The target is a DUF3793 domain-containing protein from Agathobacter.

Target sequence: MCQEVLEIVCKLNKKNFNLQLALQCAPTITGVKISNLFPMKRQQEEVFRMLFRKSHLHYFRLSDGGETDRVTYLLYRRDELLAYLQKAQVRAFLQSCGYRSYSLGAVLRRFQQRYENYMRGESNEFPHEMGMILGYPVEDVVGFIRNDGQNYLYRGYWKVYDNVTEKKKIFAQYEAAKEELVRLIAANQDIRTIIQKYQNSQVDSAAC

Starting minibinder: MKEILEFMLELAEDLSVTKDPYAFPPEDVEELRRLVEEFDKIKDKEDKKKFFKYILKKFREMIKL

Computed backbone of the complex, before any changes:
Amino acid sequence: MCQEVLEIVCKLNKKNFNLQLALQCAPTITGVKISNLFPMKRQQEEVFRMLFRKSHLHYFRLSDGGETDRVTYLLYRRDELLAYLQKAQVRAFLQSCGYRSYSLGAVLRRFQQRYENYMRGESNEFPHEMGMILGYPVEDVVGFIRNDGQNYLYRGYWKVYDNVTEKKKIFAQYEAAKEELVRLIAANQDIRTIIQKYQNSQVDSAAC
Amino acid sequence: MKEILEFMLELAEDLSVTKDPYAFPPEDVEELRRLVEEFDKIKDKEDKKKFFKYILKKFREMIKL
């Protein structure tokens, strides 16, 4: 975010759930990213679910936070996530992680179990398939693993190991989406109206 | 200046609870915390403004909020 937008955010109530949601999930809400993780307090779960119930966006509870009062949800675009998980490179990566079914439900349930075990300290193996579920490029996830997170070519919303120019364009789209939603929140627009604004972009074909 | 830095650090710390190593490496969150603490110790107003701009640049390079 640029400094001008950061100053806008700082004038808003930082405890505002809608602001937190916009800052973290704007790329998914606006249709430039297939999914986002969203951590929240347990008392906010019902509000979160009510915002997205019957919307074009889906959610899946991943973790109860273990020793924290926070829970983590996946907010996602169902058809786009399913399409991503069916790509040959992504399926090969999931297979290397021990996956045998590639239906969305099966992938999310197995990831939930592995993520929960890691968050609770019951496993020391990080479930790197998170990168696939979040839509990170396979080459950058593999590059991260091979280099232990070092020697990246560029750093944006993730550490880039290949095709920096193309990934910078993606990062610019994420920044634009976040700035757009922050400005709508600052203009006191209703969050449900904001979510519905992007509902028809998928119906209008290849724009997504 | 301090309010912006504290907000950015709090948001980064909140997001780090997901333990996503691609977006929020623990070492970078720790470095940002250290820089905000150093900012608090600067008394000269001009040095403080320069350090604020430096921290904002580091934030934009290290963690995307």

All structures and binding changes described here come from computational prediction, and none has been measured.

The first mutant changes glutamate 10 to glutamine in the binder's first helix, and predicted binding is unchanged. Glu10 has no stable contact with the target, and Gln10 only grazes target Arg70. The charge appears to contribute little here, and the starting design remains the parent.

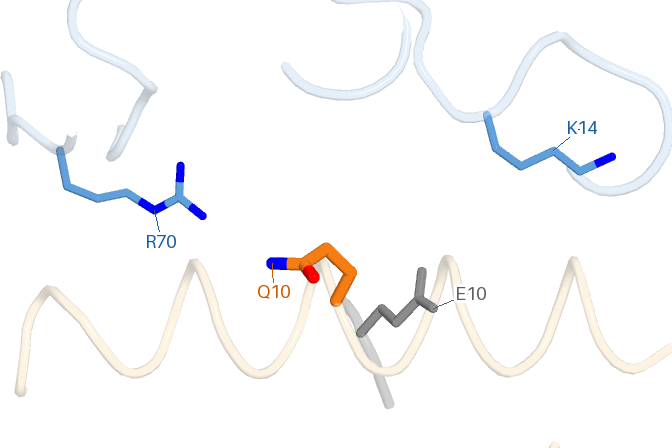
Glutamate 10 to glutamine near target Lys14 and Arg70, with the old side chain gray, the new one orange and target residues blue. Dashes in these pictures mark polar contacts in a single prediction; some don't hold up in repeat predictions, and the text doesn't count them.

Leucine 56 to phenylalanine, in the third helix, ranks level with the parent. Leu56 brushes target Gln3 and Leu6, while the larger ring packs against both. Binder Ile4 and Phe52 pick up contacts, but binder Phe7 leaves target Val9. The extra packing brings no net predicted benefit, so leucine stays.

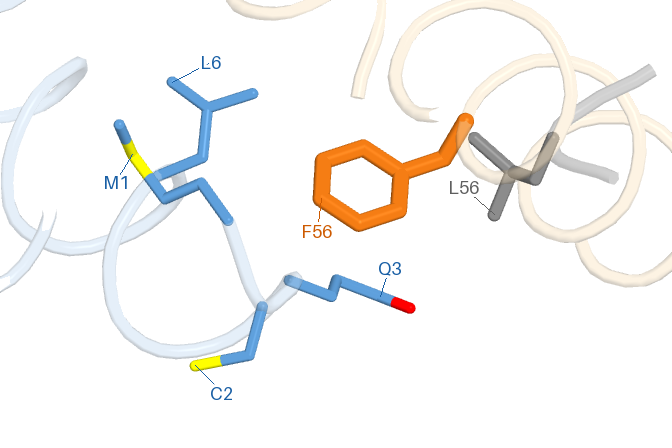
Leucine 56 to phenylalanine, with target Met1, Cys2, Gln3 and Leu6.

Changing the C-terminal leucine 65 to glutamine gives a poorer predicted binder. The backbone of Leu65 hydrogen-bonds to target Lys178, whereas the mutant cannot be placed on the target with confidence. Glutamine has the same backbone groups, so that bond alone does not explain the loss.

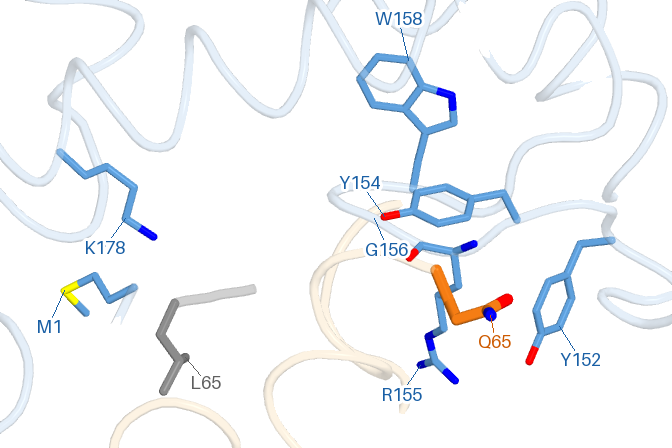
Leucine 65 to glutamine, overlaid on the parent's pose, near target Tyr152, Trp158 and Lys178.

Lysine 19 to proline and methionine 62 to leucine together leave predicted affinity about the same. In the loop after the first helix, binder Lys19 lies against target Tyr118 and Met119, and proline keeps only Met119. Leu62, in the third helix, preserves the backbone hydrogen bond to target Arg155. Binder Thr18 trades its hydrogen bond to target Tyr115 for one to Thr72. Neither substitution is kept.

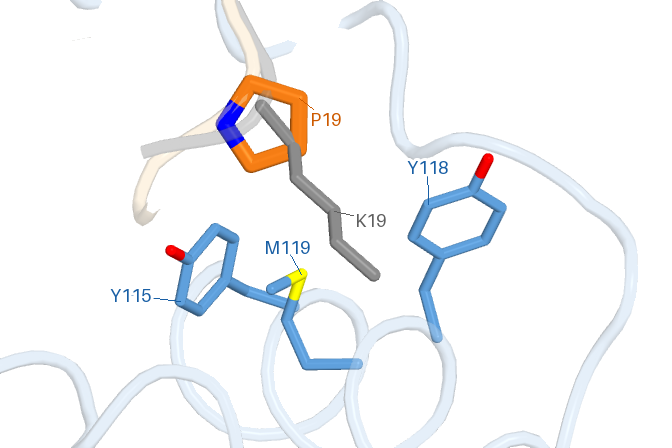
Lysine 19 to proline, with target Tyr115, Tyr118 and Met119.

The leucine 65 to proline mutant underperforms in silico. Again, a parent whose terminal backbone bonds to target Lys178 gives way to a mutant with no reliable pose. Since both a flexible polar residue and a rigid ring fare worse, leucine's size and hydrophobicity may matter, although the contacts do not show how.

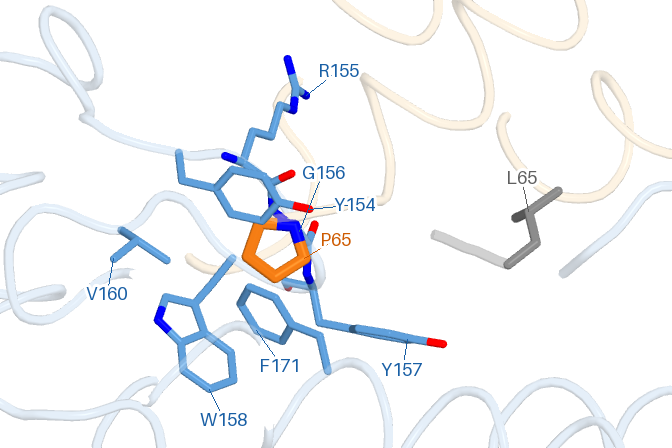
Leucine 65 to proline, overlaid on the parent's pose, near target Tyr157, Trp158 and Phe171.

With aspartate 28 to threonine and methionine 62 to leucine, predicted binding is unchanged. Asp28, in the second helix, forms a salt bridge with target Arg155, while Thr28 makes no lasting contact. Leu62 keeps its backbone bond to that arginine, and the backbone of binder Glu61 adds another, which may offset the lost bridge. The parent stands.

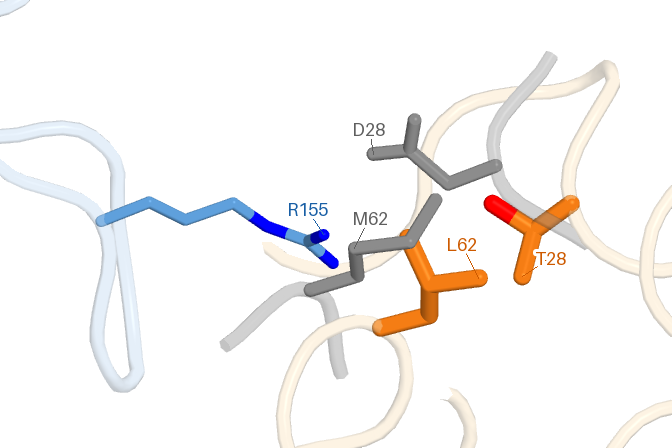
Aspartate 28 to threonine and methionine 62 to leucine, with target Arg155.

Phenylalanine 7 to leucine, in the first helix, neither outperforms nor underperforms in silico. The ring covers target Val9, Cys10, Lys14 and Leu23, and leucine reaches only Cys10 and Lys14. Binder Tyr22 meanwhile gains contact with target Phe126. A smaller hydrophobic residue seems sufficient, but Phe7 is retained.

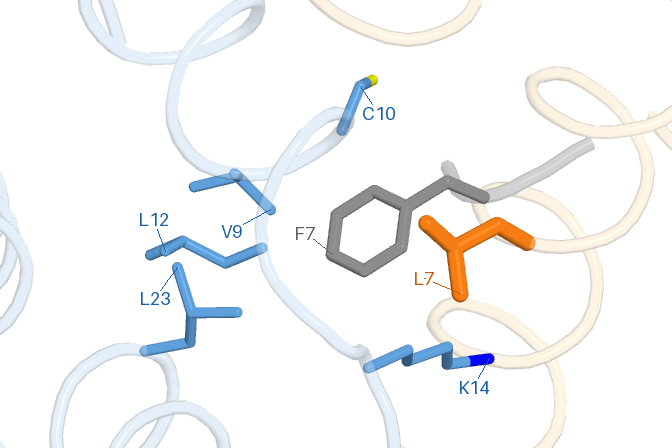
Phenylalanine 7 to leucine, with target Val9, Cys10, Lys14 and Leu23.

The mutant combining aspartate 20 to threonine with alanine 23 to valine ranks worse. In the parent's loop, Asp20 rests on target Met130 and hydrogen-bonds to Tyr136, while binder Ala23 just reaches target Tyr136 and Tyr157. The mutant's pose is uncertain. Both new side chains branch close to the backbone and might crowd or reshape the loop, but either could be responsible.

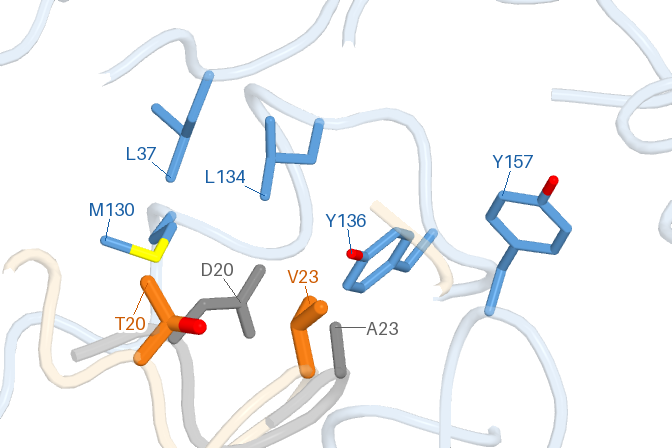
Aspartate 20 to threonine and alanine 23 to valine, with target Met130, Tyr136 and Tyr157.

Aspartate 14 to leucine, paired with arginine 60 to glutamine, outperforms the parent in silico. In the first helix, Asp14 forms a salt bridge with target Arg70; Leu14 instead packs against target Pro39, Met40 and Arg70. In the third helix, Arg60 skims target Met1, and Gln60 lightly touches Met1, Cys2 and Gln3. Binder Tyr22 also gains target Met130. Covering nonpolar surface may be worth more than an exposed salt bridge, though the substitutions are not tested separately. This mutant becomes the parent.

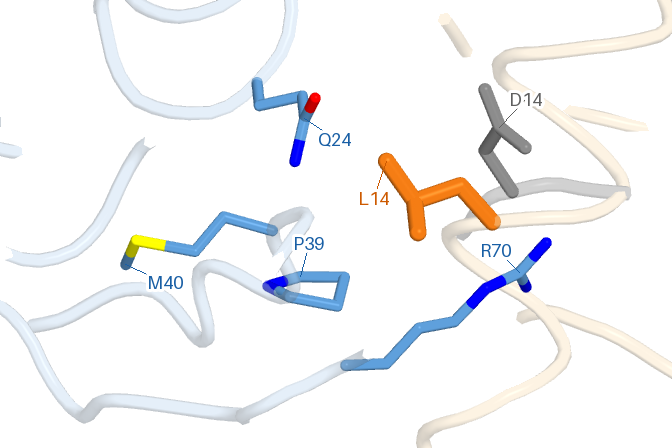
Aspartate 14 to leucine, with target Gln24, Pro39, Met40 and Arg70.

Predicted affinity holds steady with leucine 15 to methionine and aspartate 20 to methionine. In the first helix, Met15 keeps leucine's contact with target Gln24 but loses Pro39. Met20 gives up the hydrogen bond to target Tyr136 and packs against Met130, Leu134 and Tyr136, so nonpolar contact may stand in for the polar one. Binder Met62 and Leu65 lose their backbone bonds to the target, while binder Ile63 gains one to target Lys178. The pair is not carried forward.

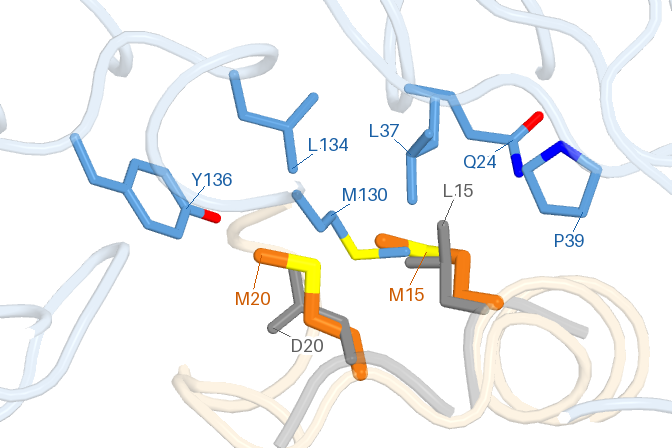
Leucine 15 to methionine and aspartate 20 to methionine, with target Gln24, Pro39, Met130, Leu134 and Tyr136.

Glutamine 60 to glutamate ranks about the same as the parent. Light contact with target Met1, Cys2 and Gln3 shrinks to Met1 alone. This peripheral position appears indifferent to a negative charge, and glutamine stays.

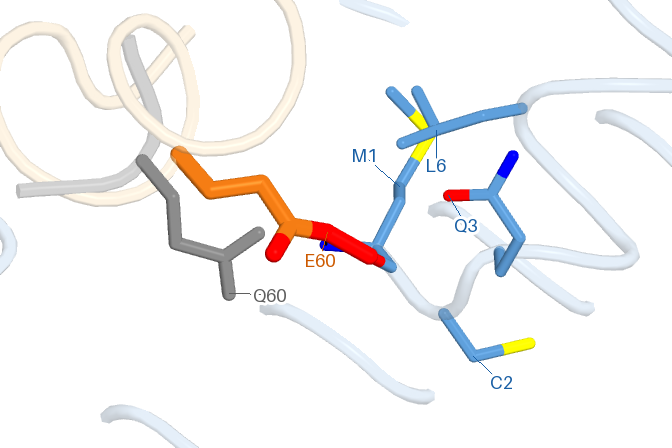
Glutamine 60 to glutamate, with target Met1, Cys2, Gln3 and Leu6.

For aspartate 20 to glutamate, predicted binding is again unchanged. The longer acid keeps the hydrogen bond to target Tyr136 and the contact with Met130, and adds packing against Leu37 and Tyr136. Binder Tyr22 shifts from target Met130 toward His128 and Gly131. The site seems to have room for the extra length without rewarding it, so Asp20 remains.

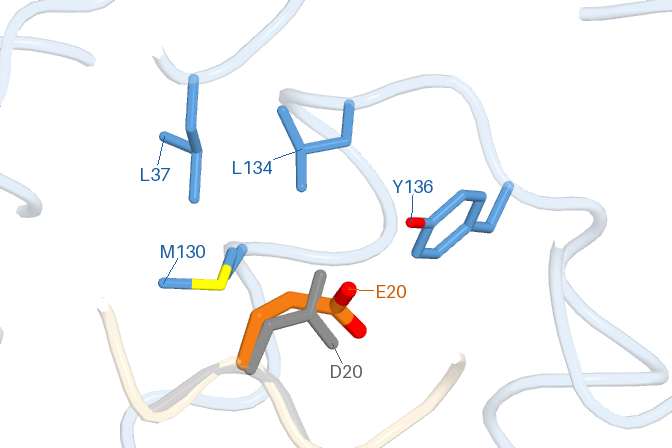
Aspartate 20 to glutamate, with target Leu37, Met130, Leu134 and Tyr136.

Predicted affinity is lower with tyrosine 22 to tryptophan. This loop tyrosine sits among target Met130, Tyr136, Val141 and Phe144 and hydrogen-bonds to His128. Tryptophan keeps that packing and the backbone bond with target Lys159, and spreads onto Phe126, His128, Gly131 and Trp158. However, the hydrogen bond to His128 disappears, as does binder Leu65's bond to target Lys178. The pocket probably suits tyrosine's size and hydroxyl better than a bulkier ring, so tyrosine is kept.

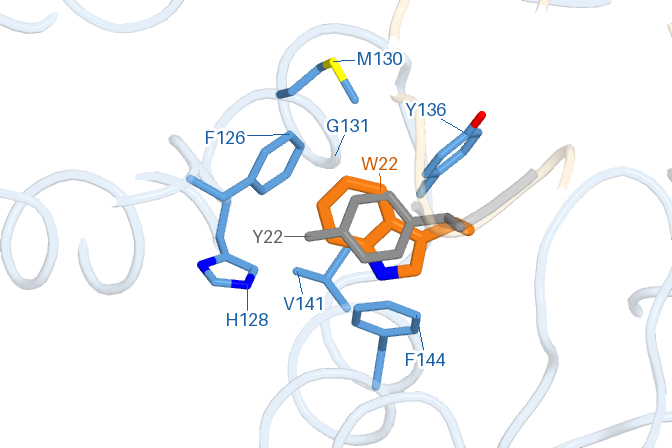
Tyrosine 22 to tryptophan, with target Phe126, His128, Met130, Tyr136, Val141 and Phe144.

Valine 17 to serine, at the end of the first helix, yields a better predicted binder. Both side chains lie against target Arg70, and the only other change is that binder Leu14 loses touch with that arginine. The contacts do not explain the gain, though a small polar residue may sit more comfortably beside a charged group. Ser17 joins the parent.

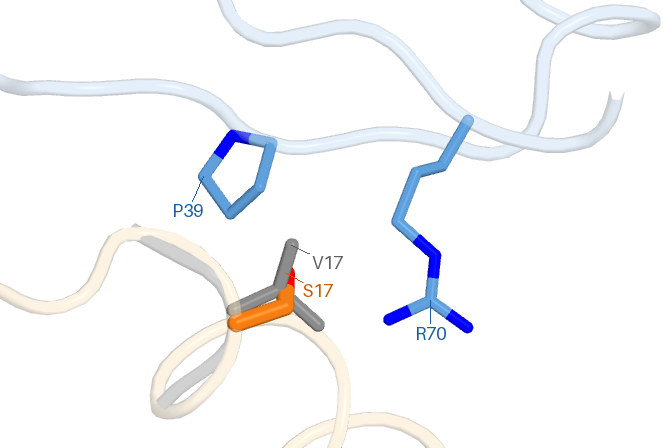
Valine 17 to serine, with target Pro39 and Arg70.

Aspartate 20 to asparagine with isoleucine 63 to threonine ranks alongside the parent. Asn20 reproduces aspartate's contact with target Met130 and its hydrogen bond to Tyr136, suggesting that the charge is dispensable. In the binder's tail, Ile63 has a backbone bond to target Lys178, while Thr63 has no persistent contact. Neither substitution is adopted.

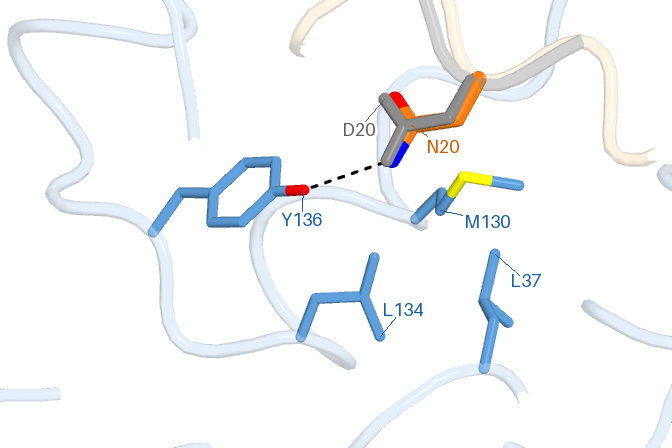
Aspartate 20 to asparagine, with target Leu37, Met130, Leu134 and Tyr136.

Shortening glutamate 13 to aspartate in the first helix leaves predicted binding unchanged. Each acid makes only glancing contact with target Arg70, which probably explains why length matters little. The parent keeps Glu13.

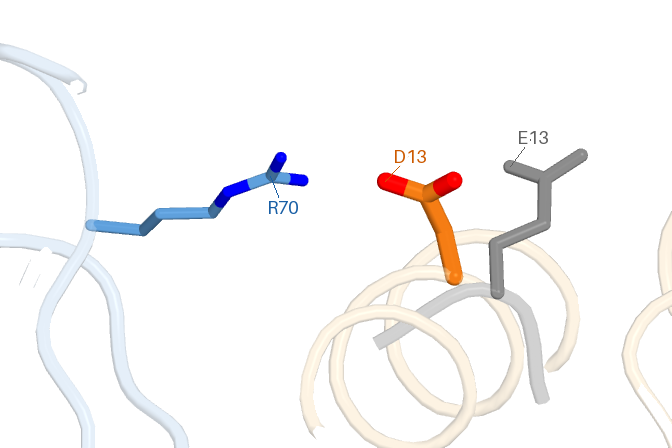
Glutamate 13 to aspartate, with target Arg70.

With proline 25 to aspartate, in the loop before the second helix, predicted binding is improved. Pro25 simply rests against target Arg155, whereas Asp25 forms salt bridges with both Arg155 and Lys159. Binder Pro21 gains a backbone bond to target Lys159, and binder Asp20 packs against target Tyr136. In the first helix, binder Leu11 moves from target Gln24 to Gln20, and binder Phe7 leaves target Leu23. Pairing an acid with this basic patch is the likely source of the gain, and the mutant becomes the parent.

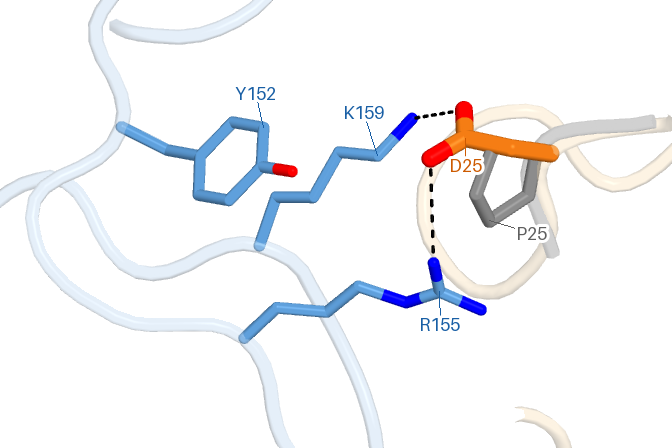
Proline 25 to aspartate, with target Tyr152, Arg155 and Lys159.

The best design overall carries aspartate 14 to leucine, valine 17 to serine, proline 25 to aspartate and arginine 60 to glutamine. It ranks far better than the start, and its interface is predicted with confidence.

Final minibinder: MKEILEFMLELAELLSSTKDPYAFDPEDVEELRRLVEEFDKIKDKEDKKKFFKYILKKFQEMIKL

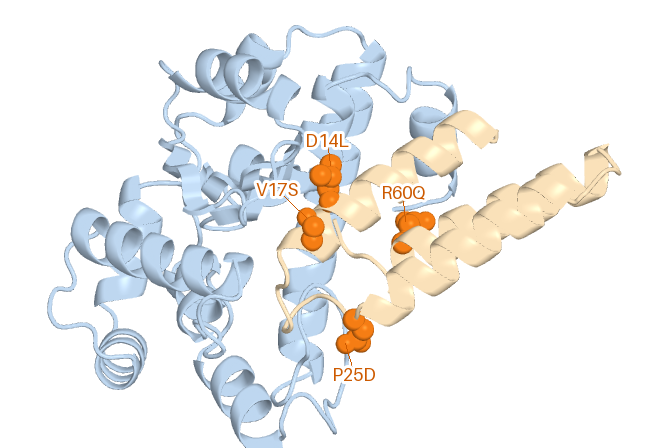
The whole final complex, with the target pale blue, the binder pale orange and side chains that differ from the start as orange spheres.

The predictions favor an interface centered on the binder's first helix and the following loop. Along the helix, hydrophobic residues at 7, 11, 14 and 15 cover target Lys14, Leu19, Gln20, Gln24, Pro39 and Met40, although the benefit of Leu14 is seen only alongside Gln60. Serine is preferred to valine at 17, beside target Arg70. In the loop, binder Thr18 meets target Leu37, Pro39 and Tyr115, and binder Pro21 lies against target Phe126 and Phe144. Position 22 favors tyrosine, which fills a hydrophobic pocket while bonding to target His128. Position 20 accepts aspartate, glutamate, asparagine or methionine against target Met130 and Tyr136. Position 25 favors an acid that reaches target Arg155 and Lys159, while the acid at 28 appears less important.

The predictions argue against tryptophan at 22, threonine at 20 combined with valine at 23, and glutamine or proline in place of Leu65. Additional contact alone is a poor guide: a larger residue at 56 brings no predicted gain, and one at 22 lowers predicted affinity.